Q: How does a binder grip a surface where greasy side chains and exposed backbone lie among charged groups? That is the problem at this site on the bacterial UPF0102 protein SAMN04515665_12145.

The target is: MPPTTELGARGERIAVAYLTDAGLRVLDRNWRCREGELDLVARDGDALVFCEVKTRRGTGYGHPVEAVTPAKRRRIRVLAQRWLAAHDDHAPVVRFDVVGVLVRPERPAVVTHLRGAFS

The starting nanobody is: QVQLQESGGGLVQPGGSLRLSCAASGFTFSETLMYWVRQAPEKGLEWVSTIWFNGSLKYYKDSVKGRFTVSRDNAKNTLYLQMNSLKPEDAAQYYCAKMEEGSTSSGLEGLSRGQGTQVTVSS

Folding the sequences together gives this model.
């Protein structure tokens, strides 16, 4: 289902800005292969980070980011493996993060960053 | 509770071999990336090797490539490090490790590790 592409693109832009301000270097966005898509790939010191971005509209102060299901975790790990096979970038440690973005009318977005949301 | 128990260290002459083992419990080992790290006296923690959950990808620090082999047995929840052609610079406390969920660290300090096993190489 194409979610609202404009909302998703806005959420991703916000997530990239947040992660960059936090000191991560974004290496790739929306990387696709036949098995699926990775939202963000970034470097955080000695870690290579595969980051899932979840965006929604709302009016609150934040929203708990939904846990990544076991099936989705397995898929993200396979996709990360494909990414590593296709790129020269490498880090000793691999980390899987989730970034939740709550887009609010007439207020700044709320970003929730779960570092190491699963391993 | 995550538990990691390293074993197999010891004293060996240069050029010798050791096989380290790590017994794991308290998490789904077969779905977890695992690491070997080491620490020599008065030195920081040093990455040695990474192995993917199904063993399909293995990465090594350059100085150990060709000499060390990481492997895992997911049916036994055990991680291994075969160390051949050992050199004095390989002497260290060796730890098996995994990324701790919710870690705020950006590197090796974000890994959960066991008590370690000592590898000593003496001429």
């Amino acid at each position: 289902m194409p979610p609202t592409t404009e909302l998703g693109a806005r959420g991703e832009r916000i997530a990239v800005a947040y992660l960059t301000d936090a000191g991560l270097r974004v290496l790739d966005r929306n990387w696709r292969c036949r098995e699926g898509e990775l939202d963000l790939v970034a470097r955080d010191g000695d870690a290579l980070v595969f980051c899932e971005v979840k965006t929604r509209r709302g009016t609150g102060y934040g929203h708990p980011v939904e846990a990544v299901t076991p099936a989705k975790r397995r898929r993200i790990r396979v996709l990360a493996q494909r990414w590593l096979a296709a790129h020269d970038d490498h880090a000793p440690v691999v980390r899987f993060d989730v970034v939740g973005v709550l887009v609010r009318p007439e207020r700044p977005a709320v970003v929730t960053h779960l570092r190491g949301a699963f391993s | 509770q995550v538990q990691l128990q390293e074993s197999g260290g010891g004293l060996v002459q240069p050029g010798g071999s050791l096989r380290l083992s790590c017994a794991a419990s308290g998490f789904t080992f077969s779905e977890t990336l695992m690491y070997w790290v080491r620490q020599a006296p008065e030195k920081g923690l040093e990455w040695v090797s990474t192995i993917w959950f199904n063993g399909s990808l293995k990465y090594y620090k350059d100085s150990v490539k060709g000499r060390f082999t990481v492997s895992r047995d997911n049916a036994k929840n055990t991680l291994y490090l075969q160390m051949n052609s050992l050199k004095p610079e390989d002497a260290a406390q060796y730890y098996c490790a995994k990324m701790e969920e919710g870690s705020t660290s950006s590197g090796l300090e974000g890994l959960s590790r066991g008590q370690g096993t000592q590898v000593t190489v003496s001429s």

A: It has to cover nonpolar atoms while leaving polar ones a partner or access to water. All structures and binding outcomes here are computed, not measured. Numbering runs sequentially along each chain, not by an antibody scheme.

Q: The first trial changes binder tryptophan 52 to leucine and serine 103 to proline. In CDR2, Trp52 rests against target Arg77, Ala80, Gln81 and Leu84; in CDR3, Ser103 grazes target Arg115. Is binding predicted to be better?

A: Yes, better, making this the best design so far. Leu52 keeps target Gln81 and Leu84, Pro103 still grazes Arg115, and binder Leu57 shifts from target Gln81 to Ala85. Leucine may fit the helix more easily, or proline may stiffen CDR3, but their effects cannot be separated.

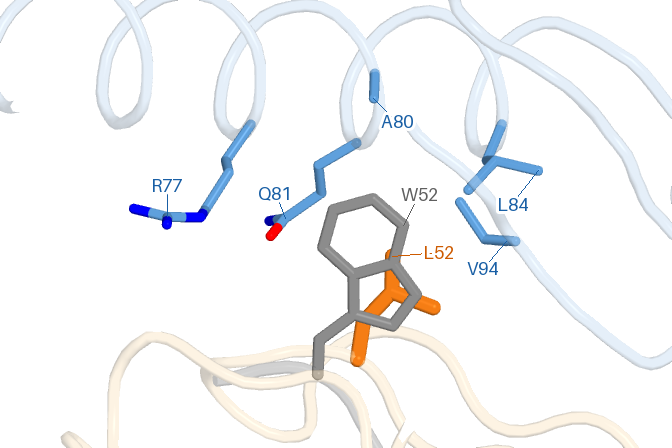
Tryptophan 52 to leucine, with the old side chain gray, the new one orange, and target Arg77, Ala80, Gln81, Leu84 and Val94 blue. Here and below, any dashes link polar atoms that lie close in one sampled model; the text goes by what most predictions agree on, which may be fewer bonds.

Q: Could changing binder proline 103 to glutamate, at that light contact with target Arg115, boost predicted affinity?

A: No, it likely reduces it, so proline stays. Glu103 finds no lasting contact, despite the nearby arginine. Loop shape may matter more here than charge.

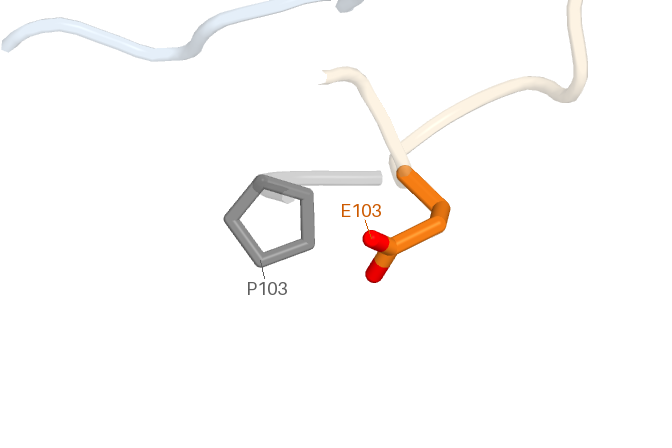
Proline 103 to glutamate, with the old binder laid onto the new pose.

Q: Suppose the binder changes leucine 52 to tryptophan, proline 103 to serine and glycine 107 to serine. Leu52 meets target Gln81 and Leu84, Pro103 grazes Arg115, and Gly107 skims target Asp46 and Val93. Would it be a poorer binder?

A: Yes, a poorer one in the prediction, so none is kept. Trp52 adds target Ala80 and Val94, while both serines make only faint contacts. Covering more surface is no guarantee of improvement, though Ser107 could share responsibility with the two reversions.

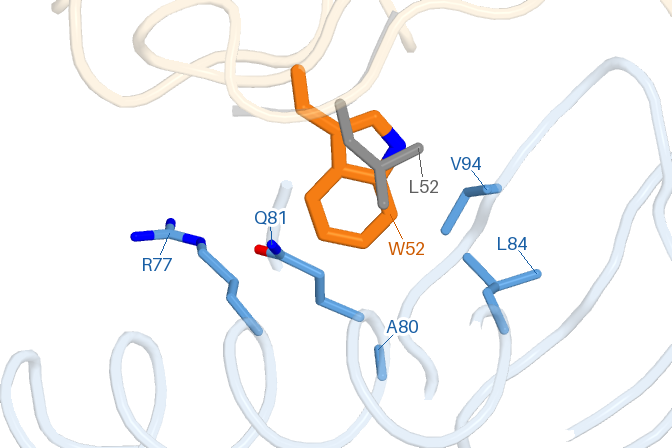
Leucine 52 to tryptophan, beside target Ala80, Gln81, Leu84 and Val94.

Q: Binder Tyr35 in CDR1 touches target Val93 and hydrogen-bonds to Val94's backbone. In CDR3, Glu101 meets target Phe118, and Gly102 pairs backbones with target Gly116. After changing tyrosine 35 to valine, glutamate 101 to tyrosine and glycine 102 to phenylalanine, does predicted binding go down?

A: Yes, sharply, and the set is dropped. No reliable pose emerges. Valine cannot make the tyrosine's hydrogen bond, which is one plausible cause among three mutations.

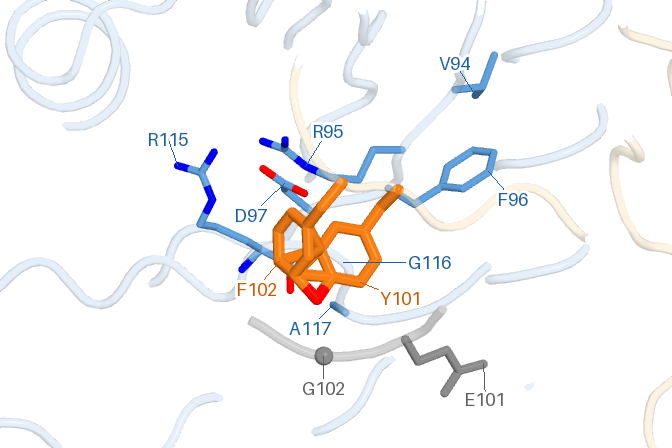
Glutamate 101 to tyrosine and glycine 102 to phenylalanine, overlaid on the earlier pose near target Arg95, Arg115 and Gly116.

Q: Binder Glu31 touches target Arg74 and forms a salt bridge and backbone hydrogen bond with Arg77; binder Leu108 brushes target Val93. With glutamate 31 to asparagine and leucine 108 to tyrosine, is predicted binding better, worse or the same?

A: Far worse, so neither stays. The binder's placement becomes uncertain. Losing the charge opposite the arginines could be responsible, as could the bulkier ring at 108.

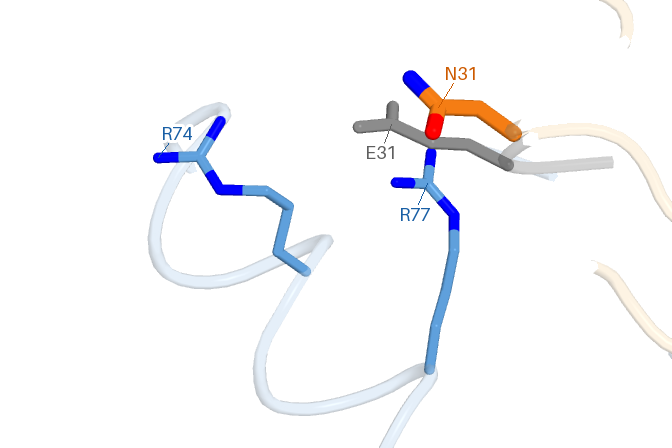
Glutamate 31 to asparagine, beside target Arg74 and Arg77.

Q: Binder Met99 lies against target Val93, Glu101 against Phe118, and Pro103 lightly against Arg115. What are methionine 99 to proline, glutamate 101 to proline and proline 103 to serine likely to do?

A: Greatly diminish predicted binding, and they are discarded. There is no trustworthy pose. Proline restricts the backbone and removes its amide hydrogen, so two new ones may distort CDR3.

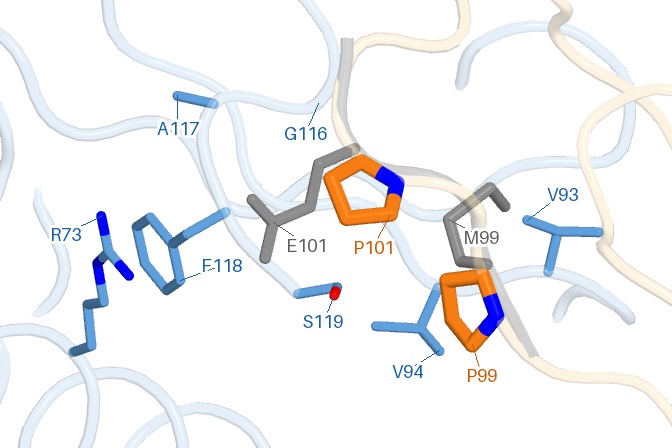
Methionine 99 to proline and glutamate 101 to proline, near target Val93, Val94 and Phe118.

Q: Does the binder do better with glycine 102 to tyrosine, where its backbone bonds to target Gly116?

A: No, predicted binding is about the same, so glycine remains. Tyr102 keeps that bond, adds another to target Arg115's backbone, and covers Leu114 and Ala117. However, binder Glu101 loses target Phe118, which may offset the gains.

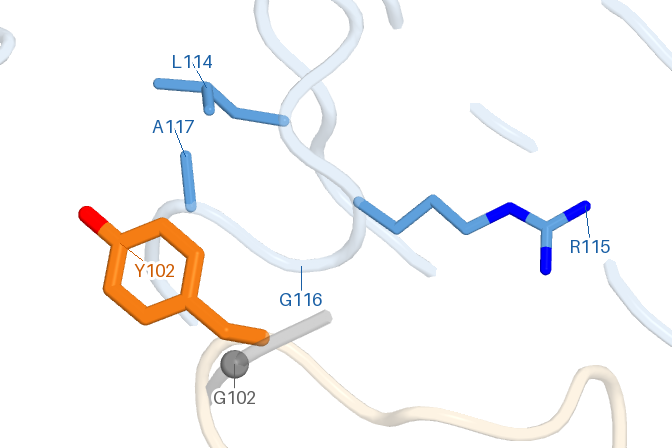
Glycine 102 to tyrosine, beside target Leu114, Arg115, Gly116 and Ala117.

Q: Binder Thr104 in CDR3 has no stable target contact. Could threonine 104 to arginine boost predicted affinity?

A: No, it likely stays level, and the mutation is not adopted. Arg104 finds no steady partner either, suggesting that it mostly faces water.

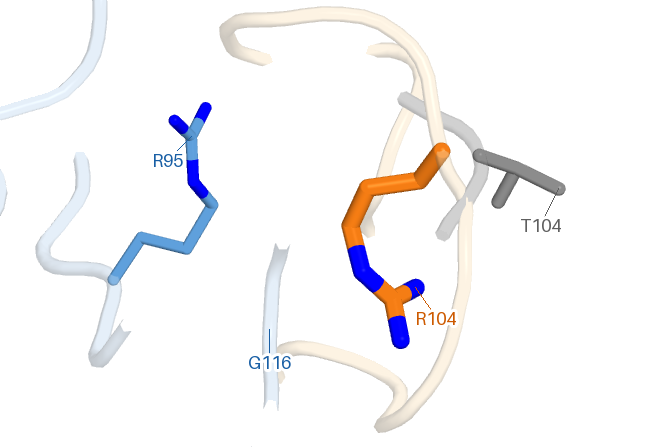
Threonine 104 to arginine, near target Arg95 and Gly116.

Q: Suppose the binder changes tyrosine 35 to isoleucine, leucine 57 to methionine and proline 103 to tryptophan. On the target, Tyr35 holds Val93 and Val94, Leu57 meets Leu84 and Ala85, and Pro103 grazes Arg115. Would it be a poorer binder?

A: Yes, it is predicted to be much poorer, so the best design so far stands. Without a dependable pose, a lost hydrogen bond at 35 and an altered CDR3 are only candidate explanations.

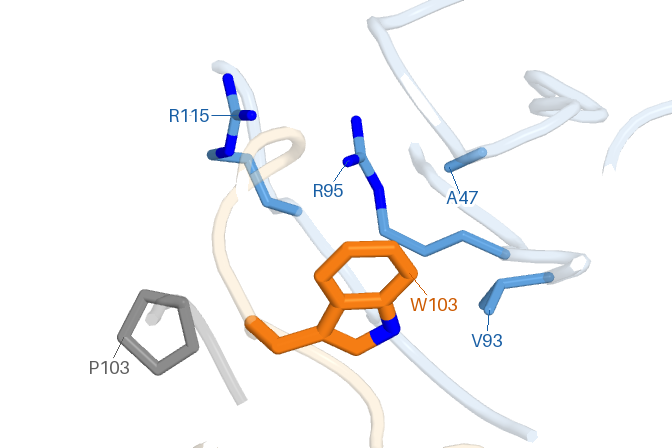
Proline 103 to tryptophan, overlaid on the earlier pose near target Ala47, Val93, Arg95 and Arg115.

Q: Binder Asn54 in CDR2 just reaches target Gln81, Gly102 bonds to target Gly116, and Thr104 has no steady partner. After asparagine 54 to aspartate, glycine 102 to tyrosine and threonine 104 to arginine, does predicted binding go down?

A: No, it goes up, and all three carry forward. Tyr102 covers target Leu114 and Ala117 and keeps the Gly116 bond, Asp54 only brushes Gln81, and Arg104 remains unpartnered. Since the two CDR3 mutations are each neutral alone, the gain may come from aspartate's charge near an arginine-bearing helix, or from the combination. The contacts do not settle it.

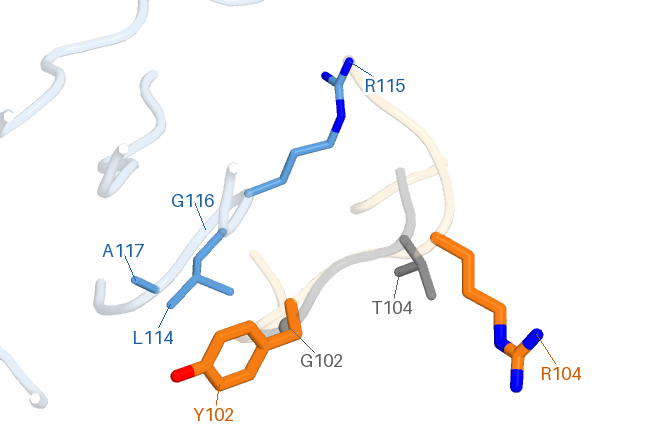
Glycine 102 to tyrosine and threonine 104 to arginine, near target Leu114, Arg115, Gly116 and Ala117.

Q: Binder Pro103 now skims target Arg95, Arg115 and Gly116. Is proline 103 to tryptophan better, worse or the same as the best design so far?

A: Far worse for predicted binding, so proline is retained. Trp103 leans on target Arg95 and pairs backbones with Arg115, but binder Leu111 loses target Val93. As with glutamate, replacing proline may sacrifice a useful loop shape.

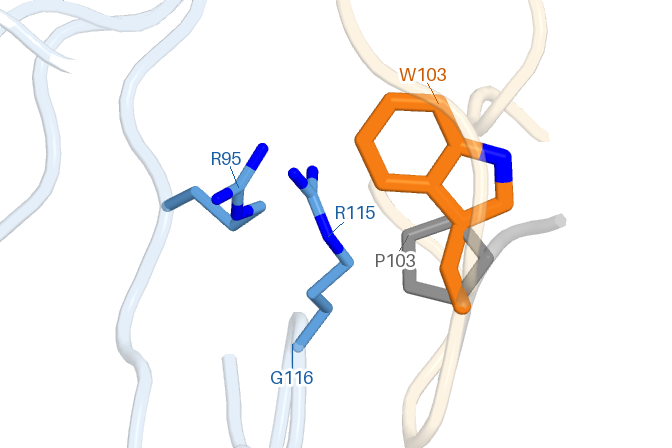
Proline 103 to tryptophan, beside target Arg95, Arg115 and Gly116.

Q: Binder Leu33 in CDR1 sits against target Val94 and Phe96. What is leucine 33 to isoleucine likely to do?

A: Enhance predicted binding, and it joins the best design so far. Ile33 touches only Val94, so added contact is not the explanation. Isoleucine branches closer to the backbone and favors extended conformations, which may steady this stretch.

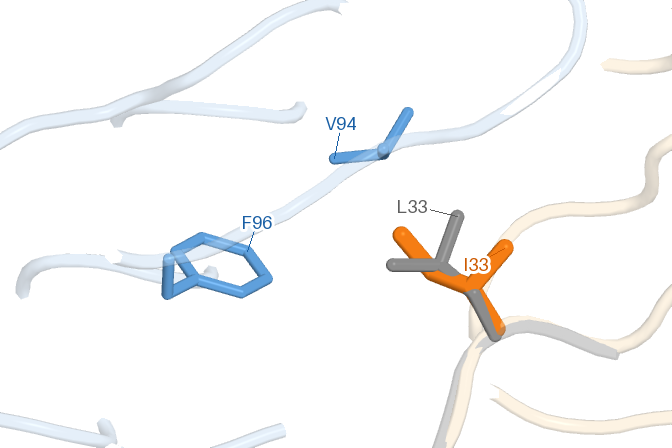
Leucine 33 to isoleucine, beside target Val94 and Phe96.

Q: Binder Tyr35 still holds target Val93 and Val94, while Phe53 in CDR2 lies against target Arg77 and Phe96. Is predicted binding better with tyrosine 35 to glutamate and phenylalanine 53 to tyrosine?

A: No, far worse, and both are rejected. No convincing complex emerges. Burying a charge beside the valines could be costly, and so could burying a new hydroxyl at 53.

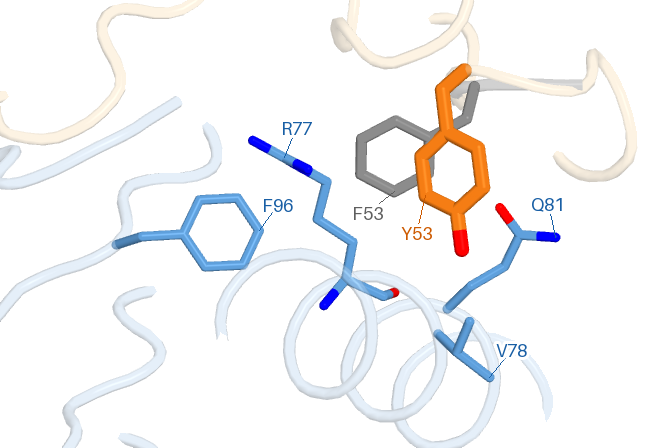
Phenylalanine 53 to tyrosine, overlaid on the earlier pose near target Arg77, Val78, Gln81 and Phe96.

Q: Could binder tyrosine 35 to phenylalanine alone, at that same contact with target Val93 and Val94, boost predicted affinity?

A: No, it likely reduces it greatly, so tyrosine stays. Phe35 rests on target Pro92 and Val93, but the hydrogen bond to Val94's backbone is gone. Only a hydroxyl is removed, which strongly suggests that this bond anchors the interface. A bare ring may shield the backbone from water without offering it a partner.

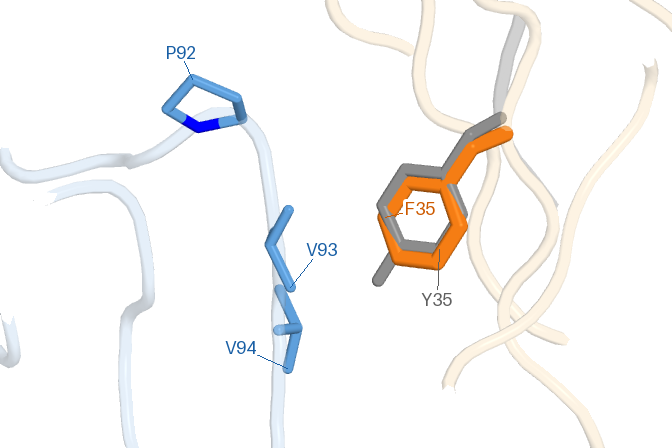
Tyrosine 35 to phenylalanine, beside target Pro92, Val93 and Val94.

Q: Suppose the binder changes tyrosine 35 to arginine, opposite those target valines, and phenylalanine 53 to glutamine, opposite target Arg77 and Phe96. Would it be a poorer binder?

A: Yes, far poorer by prediction, and neither is kept. Its position is unresolved. Both replacements can form hydrogen bonds, but flexible polar chains probably substitute badly for rigid rings on this partly nonpolar surface.

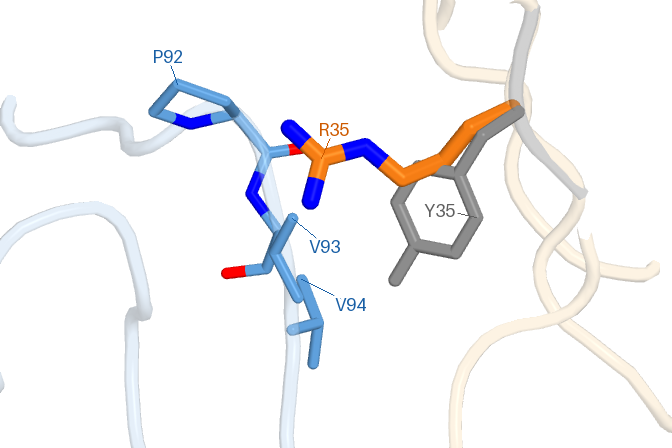
Tyrosine 35 to arginine, overlaid on the earlier pose near target Pro92, Val93 and Val94.

Q: Binder Leu108 in CDR3 makes glancing contact with target Asp46, Pro92 and Val93. What is leucine 108 to aspartate likely to do?

A: Severely diminish predicted binding, so leucine remains. Asp108 holds no steady contact, and binder Leu111 loses target Val93. Repulsion from target Asp46, or the loss of nonpolar support within the loop, may displace CDR3.

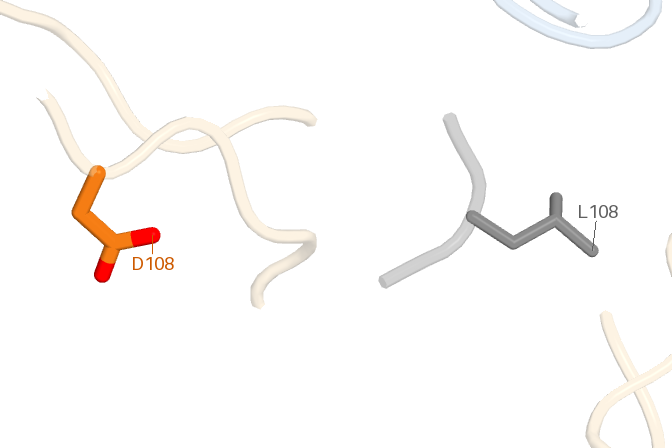
Leucine 108 to aspartate, with the old binder laid onto the new pose.

Q: Which design is best overall?

A: The one carrying Ile33, Leu52, Asp54, Tyr102, Pro103 and Arg104. It is predicted to bind far better than the start, with a confidently modelled interface.

Its sequence is: QVQLQESGGGLVQPGGSLRLSCAASGFTFSETIMYWVRQAPEKGLEWVSTILFDGSLKYYKDSVKGRFTVSRDNAKNTLYLQMNSLKPEDAAQYYCAKMEEYPRSSGLEGLSRGQGTQVTVSS

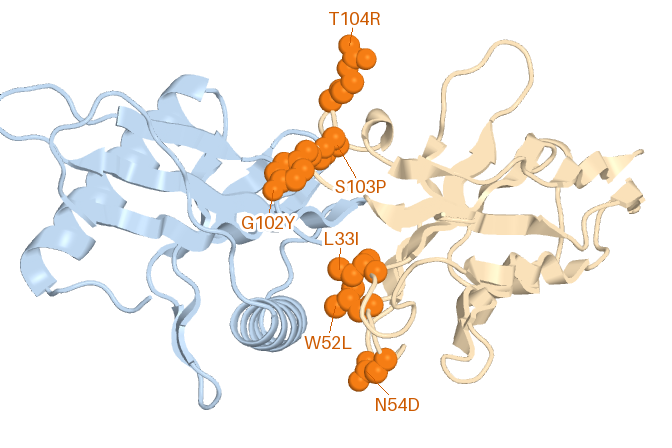
The whole final complex, with the target pale blue, the binder pale orange and side chains that differ from the start as orange spheres.

Q: What does this target want from a binder?

A: The predictions favor nonpolar cover combined with hydrogen bonds to the target's backbone. Centrally, binder Tyr35 bonds to target Val94, and binder Trp47 and Thr50 to target Pro92, while the binder's Ile33, Met99 and Leu111 cover the two valines.

Along the helix, the favored design has acidic Glu31 and aromatic Phe53 against target Arg77, leucines 52 and 57 against target Leu84, and small polar Asp54 and Ser56 hydrogen-bonding to target Gln81. In CDR3, Tyr102 covers target Leu114 and Ala117 and pairs backbones with Arg115 and Gly116, though it brings no predicted gain alone.

The predictions also favor keeping binder Pro103 and Leu108, however light their contacts. They disfavor losing the hydroxyl at 35, placing glutamate or tryptophan at 103, and putting aspartate at 108. Less certainly, because those mutations come in groups, they disfavor prolines at 99 and 101, polar replacements at 53, and removing the charge at 31.